# Nanobody variants against an Eimeriorina ubiquitin-like domain-containing protein

The target is a ubiquitin-like domain-containing protein from Eimeriorina.

Target sequence, possibly a single domain: MATDSSSGLSLPPKNGELREKEDAALQGDDLRLTVTLADREPVQIEVKSSTEVGYVKLLLAERLGVEAWRLRLFYHNDGKEVTLIDPMSLCDFKGIRPPTAELQAQVL

Starting nanobody, numbered sequentially rather than by an antibody scheme: QLQLVESGGGLVQAGGSMRLSCAASGTIRYYEVGWHRQAPGKQRELVAKIGLTFTTYDDSVKGRFTISRDNTKNTVYLQMNSLKVEDTAVYYCAARYMLYPEPLYWGQGTQVTVSS

Predicted complex (target, then binder):
Amino acid sequence: MATDSSSGLSLPPKNGELREKEDAALQGDDLRLTVTLADREPVQIEVKSSTEVGYVKLLLAERLGVEAWRLRLFYHNDGKEVTLIDPMSLCDFKGIRPPTAELQAQVL
Amino acid sequence: QLQLVESGGGLVQAGGSMRLSCAASGTIRYYEVGWHRQAPGKQRELVAKIGLTFTTYDDSVKGRFTISRDNTKNTVYLQMNSLKVEDTAVYYCAARYMLYPEPLYWGQGTQVTVSS
């Protein structure tokens, strides 16, 4: 196990173990997205809460056969429409939390 | 601007194997990356391409070449087996950002020469 801090300093673990542990801690929890689109069936996408919006767009674009840059992802939070922004993580948006979340997509 | 550097080319006998590497100056997680080749007097042609969840191969290399990517090393590989004299070319790595329209970014190329 990679060691963590004692007395304010952590001993560096072996490179591979620390990196794997930090990566696991940063991955977030499992999150199933239901993405609703006009004129077709909703799409289910399994990701992590820490997944970036751009990655979700790439997955969705591949399913739909469109360019990812034509997709706008959004959801409603407290009655207001909020557009998801490519570099943000899903969990950065209020109300998008494991184990499930509903999003909408528009093809531009 | 993404920079690409190819390595691993050289001289190899027909029937042999060679592995090319394409090292990127930054993250390639959101890039579609491909290998192209240009033989003397011919146009540059796509050999293999790797995206997020797919790979594509030119018919002339299917079953002999394998493209792979390691996003943690920002590197794409082309494993070339059962090489033929016809595979002799300068091999170029190219990348395109997938989240908005951009032109391809090209490496400088690496020479592969297959001798009979």

All structures and binding outcomes here are computed predictions, not laboratory measurements.

## Design 1: P101W

Pro101, in the binder's CDR3 loop, rests against the target's Trp69. Adding P101W to the binder should make binding weaker, so the starting sequence remains the template, the design on which the next change is made.

The variant has no reliably predicted position on the target. Tryptophan may be too bulky here, or the loop may need proline's rigidity.

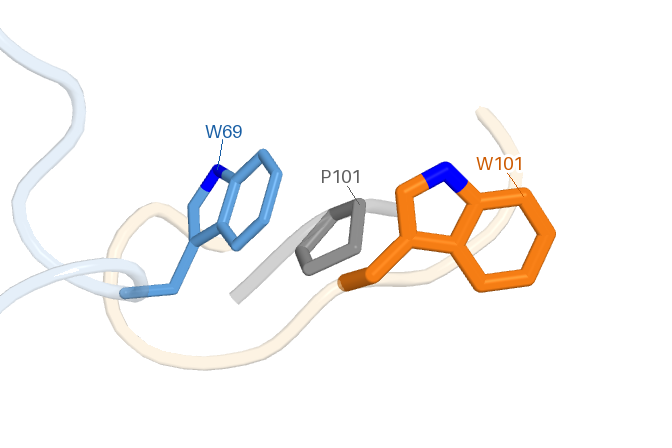
P101W beside target Trp69, with the old side chain gray, the new one orange and the target blue. Here and below, any dashes link polar atoms that lie close in one sampled model; a bond that most other predictions lack is treated as absent in the text.

## Design 2: F54L

Phe54, in the binder's CDR2, lies against Glu62 on a target helix. I'd call F54L a big winner for predicted binding, and it enters the template.

Leu54 keeps that contact and adds a backbone hydrogen bond to Glu62. The smaller side chain probably lets the loop settle closer to the helix.

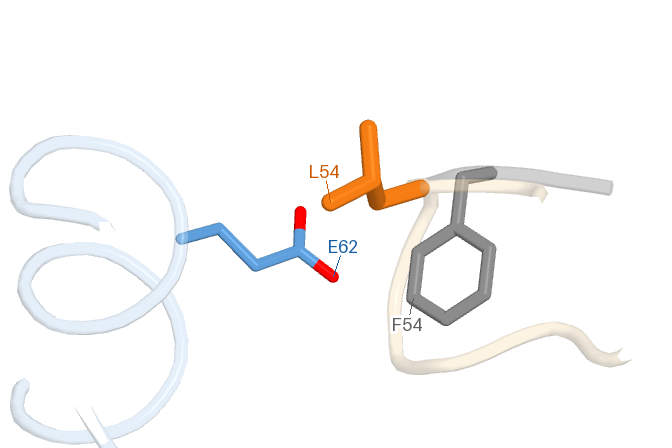
F54L beside target Glu62.

## Design 3: L52D+Y100A

Binder Leu52, in CDR2, nestles against the target's Tyr55, Leu58 and Leu59 and makes a backbone hydrogen bond to Glu62. Binder Tyr100, in CDR3, only grazes target Trp69. All told, the L52D+Y100A variant is predicted to bind far more weakly, and the template stands.

No dependable complex emerges. Burying aspartate's charge on a hydrophobic patch near a glutamate is plausibly costly, although the two changes are not tested separately.

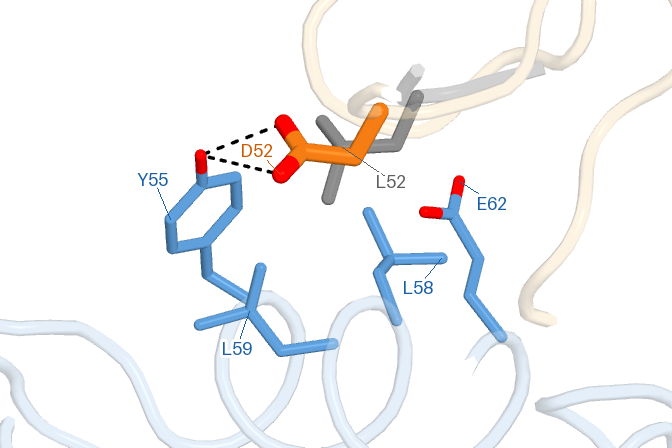
L52D with target Tyr55, Leu58, Leu59 and Glu62.

## Design 4: L99A

Leu99, in the binder's CDR3, covers the target's Gly54 and Leu58. Adding L99A should make binding much weaker, so Leu99 stays.

The variant's placement is uncertain. Glycine has no side chain and leaves room on a helix surface, which leucine probably fills better than the short alanine can.

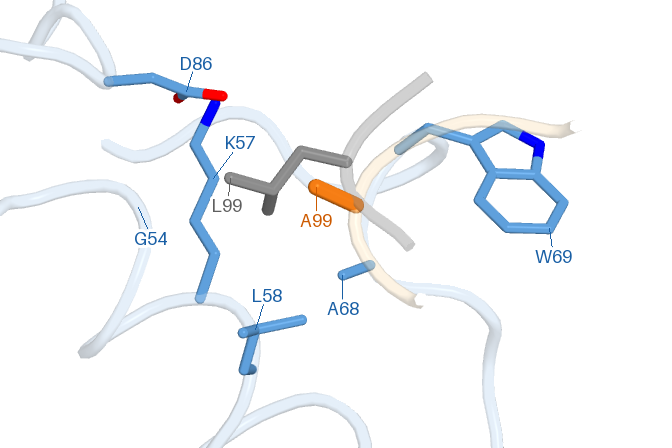
L99A with target residues including Gly54, Leu58 and Asp86.

## Design 5: L52W

Tryptophan replaces binder Leu52, which sits on the target's Tyr55, Leu58 and Leu59. I'd call L52W a heavy loser for predicted binding, and the template keeps leucine.

The prediction settles on no trustworthy arrangement. Hydrophobic character alone seems insufficient, perhaps because the broad indole ring fits this patch poorly.

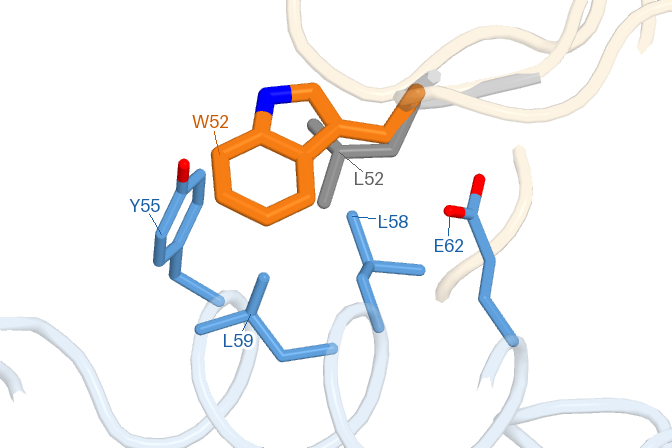
L52W laid onto the template's pose, with target Tyr55, Leu58, Leu59 and Glu62.

## Design 6: M98Y

Met98, in the binder's CDR3, leans on the target's Leu58. All told, the M98Y variant is expected to bind far more weakly, and it is set aside.

Its contacts cannot be assigned with confidence. Methionine can bend around its neighbours, whereas a rigid tyrosine ring may not fit the same space.

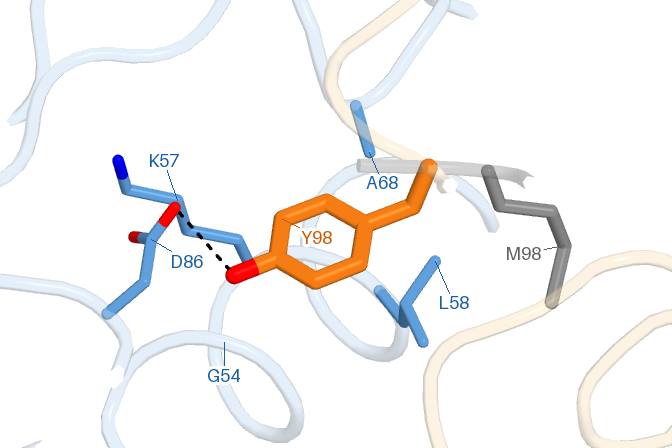
M98Y with target residues including Lys57, Leu58 and Ala68.

## Design 7: Y100S

Binder Tyr100 makes only glancing contact with the target's Trp69. Adding Y100S should make binding tighter, and the change is carried forward.

Ser100 also does little more than brush Trp69, but binder Met98 gains a backbone-to-backbone hydrogen bond with that residue. Removing a bulky, little-used ring may help the loop align with the target's main chain.

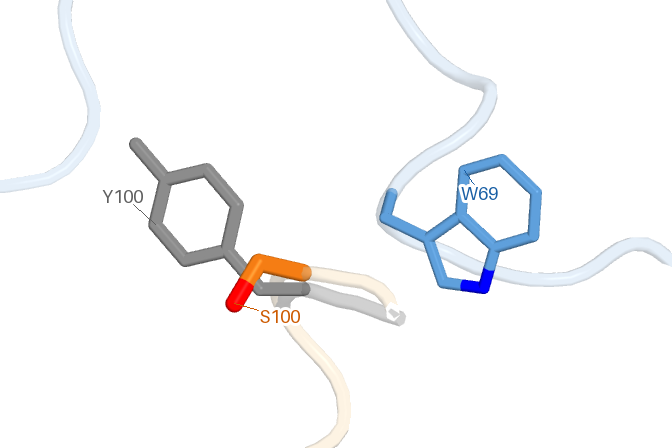
Y100S beside target Trp69.

## Design 8: L52Y

Tyrosine takes the place of binder Leu52 against the target's Tyr55, Leu58 and Leu59. I'd call L52Y a loser for predicted binding by a wide margin, so the template is unchanged.

Tyr52 retains those contacts and the backbone hydrogen bond to target Glu62. Binder Arg29 even gains a salt bridge to target Glu52 and a contact with Tyr55. These contacts do not explain the loss, though the larger ring may strain the fit.

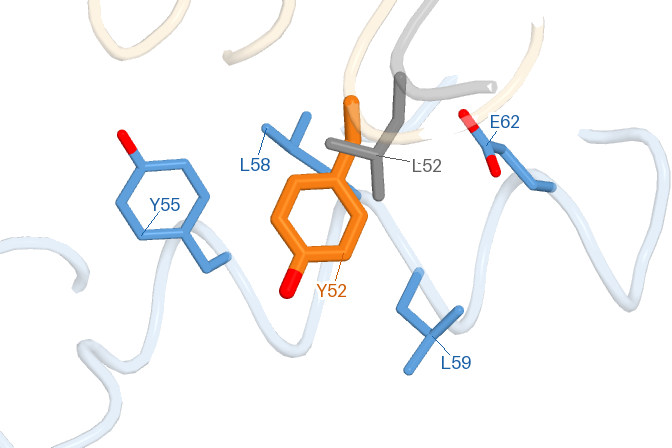
L52Y with target Tyr55, Leu58, Leu59 and Glu62.

## Design 9: R29L+T55P

Binder Arg29, in CDR1, just reaches the target's Leu58, while binder Thr55, in CDR2, has no consistent target contact. All told, the R29L+T55P variant is predicted to bind more strongly, and it becomes the template.

Leu29 now lies against target Tyr55, and binder Pro55 still has no steady partner. The gain could come from added hydrophobic contact, from a stiffer CDR2, or from both.

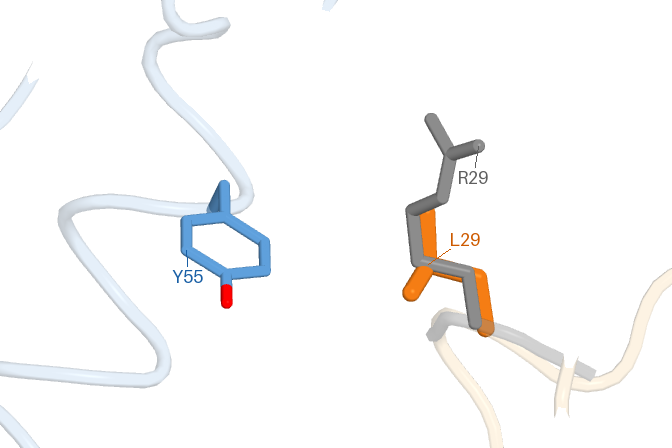
R29L beside target Tyr55.

## Design 10: M98Q+S100Y

Binder Met98 touches target Leu58 and shares a main-chain hydrogen bond with target Trp69, which binder Ser100 skims. Adding M98Q+S100Y should make binding much weaker, so neither change is kept.

No reliable binding geometry is found. Polar glutamine may suit Leu58 poorly, and restoring Tyr100 undoes an earlier gain, but each change's share of the loss is unknown.

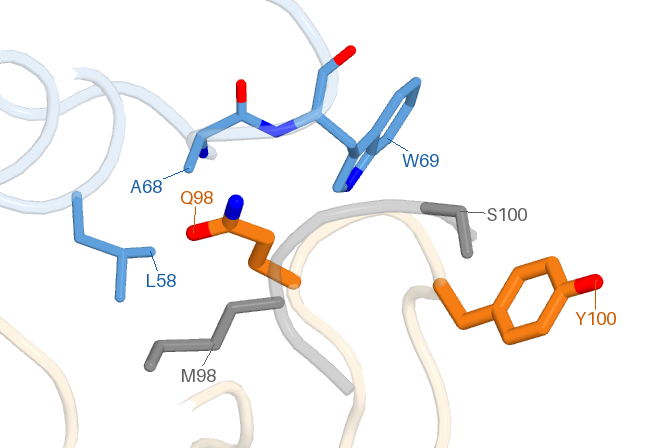
M98Q+S100Y laid onto the template's pose, with target Leu58, Ala68 and Trp69.

## Design 11: T53R+P101W

Binder Thr53, in CDR2, hydrogen-bonds to target Glu62 through both backbone and side chain, while binder Pro101 meets target Trp69. I'd call T53R+P101W a major loser for predicted binding, and the template stands.

The modelled complex is too uncertain to read. Arginine could attract glutamate, yet it may not reproduce threonine's short-range hydrogen bond. Since P101W is unfavorable alone, the effect of T53R remains unclear.

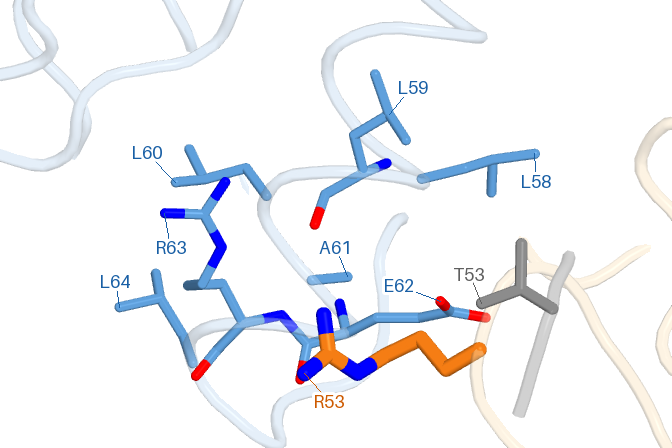
T53R laid onto the template's pose, with target residues Leu58 through Leu64, including Glu62.

## Design 12: L99E

In the current template, binder Leu99 contacts the target's Gly54, Leu58 and Asp86. All told, the L99E variant is expected to bind far more weakly, and it is dropped.

The binder cannot be placed with confidence. Glutamate probably gives up hydrophobic contact while bringing a negative charge close to Asp86.

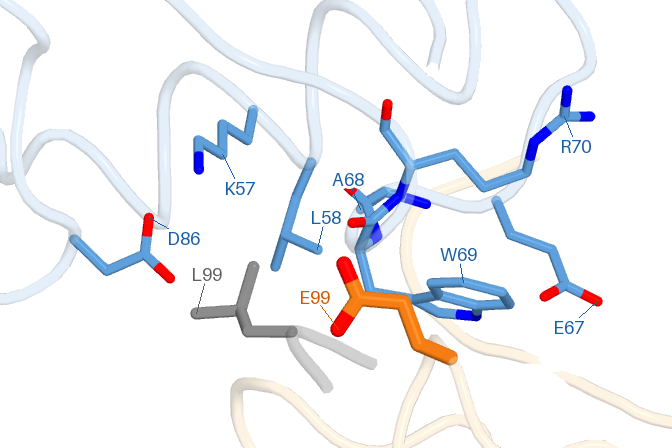
L99E laid onto the template's pose, with target residues including Lys57, Leu58 and Asp86.

## Design 13: L29Y+G51Q

Binder Leu29 rests on target Tyr55, and binder Gly51, in CDR2, has marginal contact with target Glu62. Adding L29Y+G51Q should make binding weaker, so both changes are left behind.

Tyr29 and Gln51 have the same partners as their predecessors, leaving the loss unexplained by contacts. Extra bulk at either position, or the loss of glycine's backbone freedom, could be responsible.

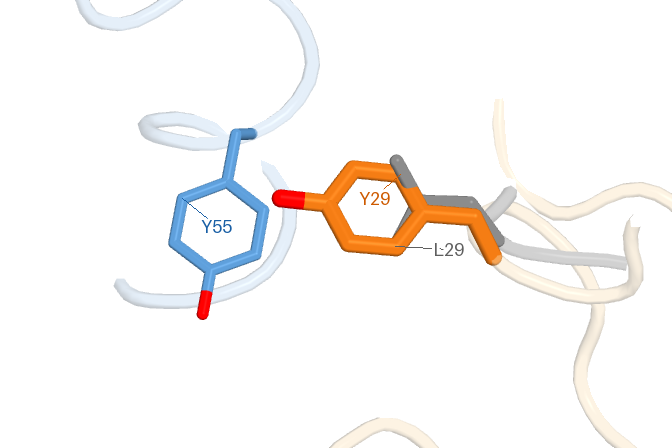
L29Y beside target Tyr55.

## Design 14: L99N

Asparagine replaces binder Leu99, next to the target's Gly54, Leu58 and Asp86. I'd call L99N a severe loser for predicted binding, and leucine is retained.

No convincing bound arrangement appears. Asparagine is close to leucine in size but polar. Taken with alanine and glutamate, it suggests that this position needs both bulk and hydrophobicity.

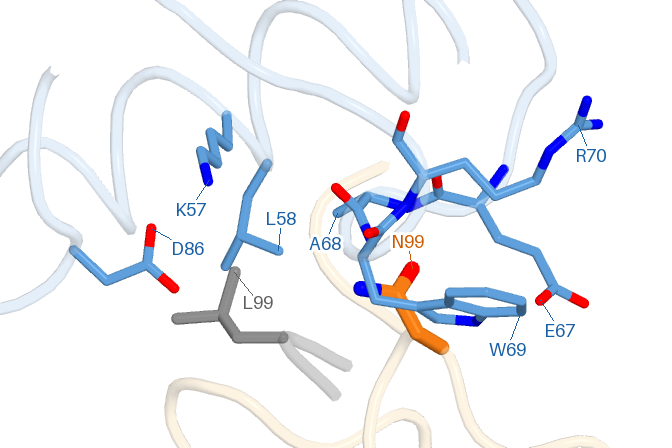
L99N laid onto the template's pose, with target residues including Lys57, Leu58 and Asp86.

## Design 15: L52I

Binder Leu52, which spans the target's Tyr55, Leu58 and Leu59, becomes its isomer isoleucine. All told, the L52I variant is predicted to bind more weakly, so the template holds.

Ile52 keeps Tyr55, Leu58 and the backbone hydrogen bond to target Glu62, but loses Leu59. Elsewhere, binder Tyr30 parts from target Gly54, and binder Leu99 from target Asp86. Branching closer to the backbone may shift how the whole nanobody sits.

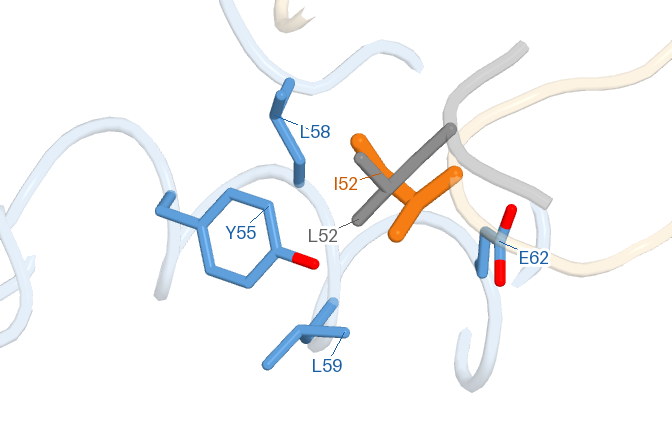
L52I with target Tyr55, Leu58, Leu59 and Glu62.

## Design 16: P101I

Isoleucine replaces binder Pro101, whose ring lies against target Trp69. Adding P101I should make binding much weaker, and proline stays.

The new contacts are uncertain. With two different hydrophobic replacements disfavored, proline's compact shape or its restraint on the backbone probably matters.

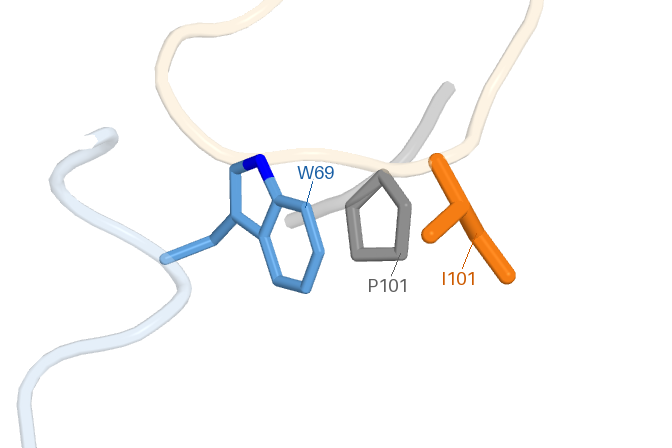
P101I laid onto the template's pose, with target Trp69.

## The best design and what the predictions favor

The best design carries R29L+F54L+T55P+Y100S. It has a confidently modelled interface and is predicted to bind far more strongly than the starting nanobody.

Final sequence: QLQLVESGGGLVQAGGSMRLSCAASGTILYYEVGWHRQAPGKQRELVAKIGLTLPTYDDSVKGRFTISRDNTKNTVYLQMNSLKVEDTAVYYCAARYMLSPEPLYWGQGTQVTVSS

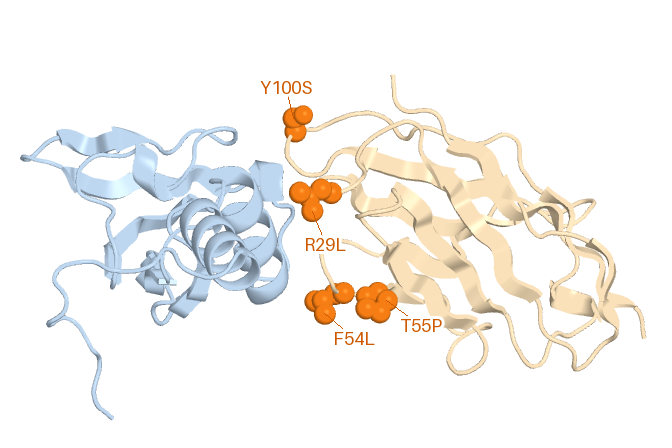
The whole final complex, with the target pale blue, the binder pale orange and the side chains that differ from the start as orange spheres.

The predictions favor a binder that covers the target's helical patch of Gly54, Tyr55, Leu58 and Leu59 with closely fitting hydrophobic side chains. Binder Leu52, Met98 and Leu99 outperform every replacement tried. Binder Tyr30, never varied, joins this cover and hydrogen-bonds to target Glu52. Binder Leu29 adds contact with Tyr55, though its benefit is seen only together with Pro55.

Around that patch, the favored binder holds target Glu62 through the backbone of its residues 52 to 54 and the hydroxyl of Thr53, with leucine preferred to phenylalanine at 54. It meets target Trp69 with Pro101 and the Met98 backbone, with serine preferred to tyrosine at 100.

The predictions argue against aromatic rings at binder positions 52 and 98, isoleucine at 52, small, polar or acidic residues at 99, and bulky replacements for Pro101.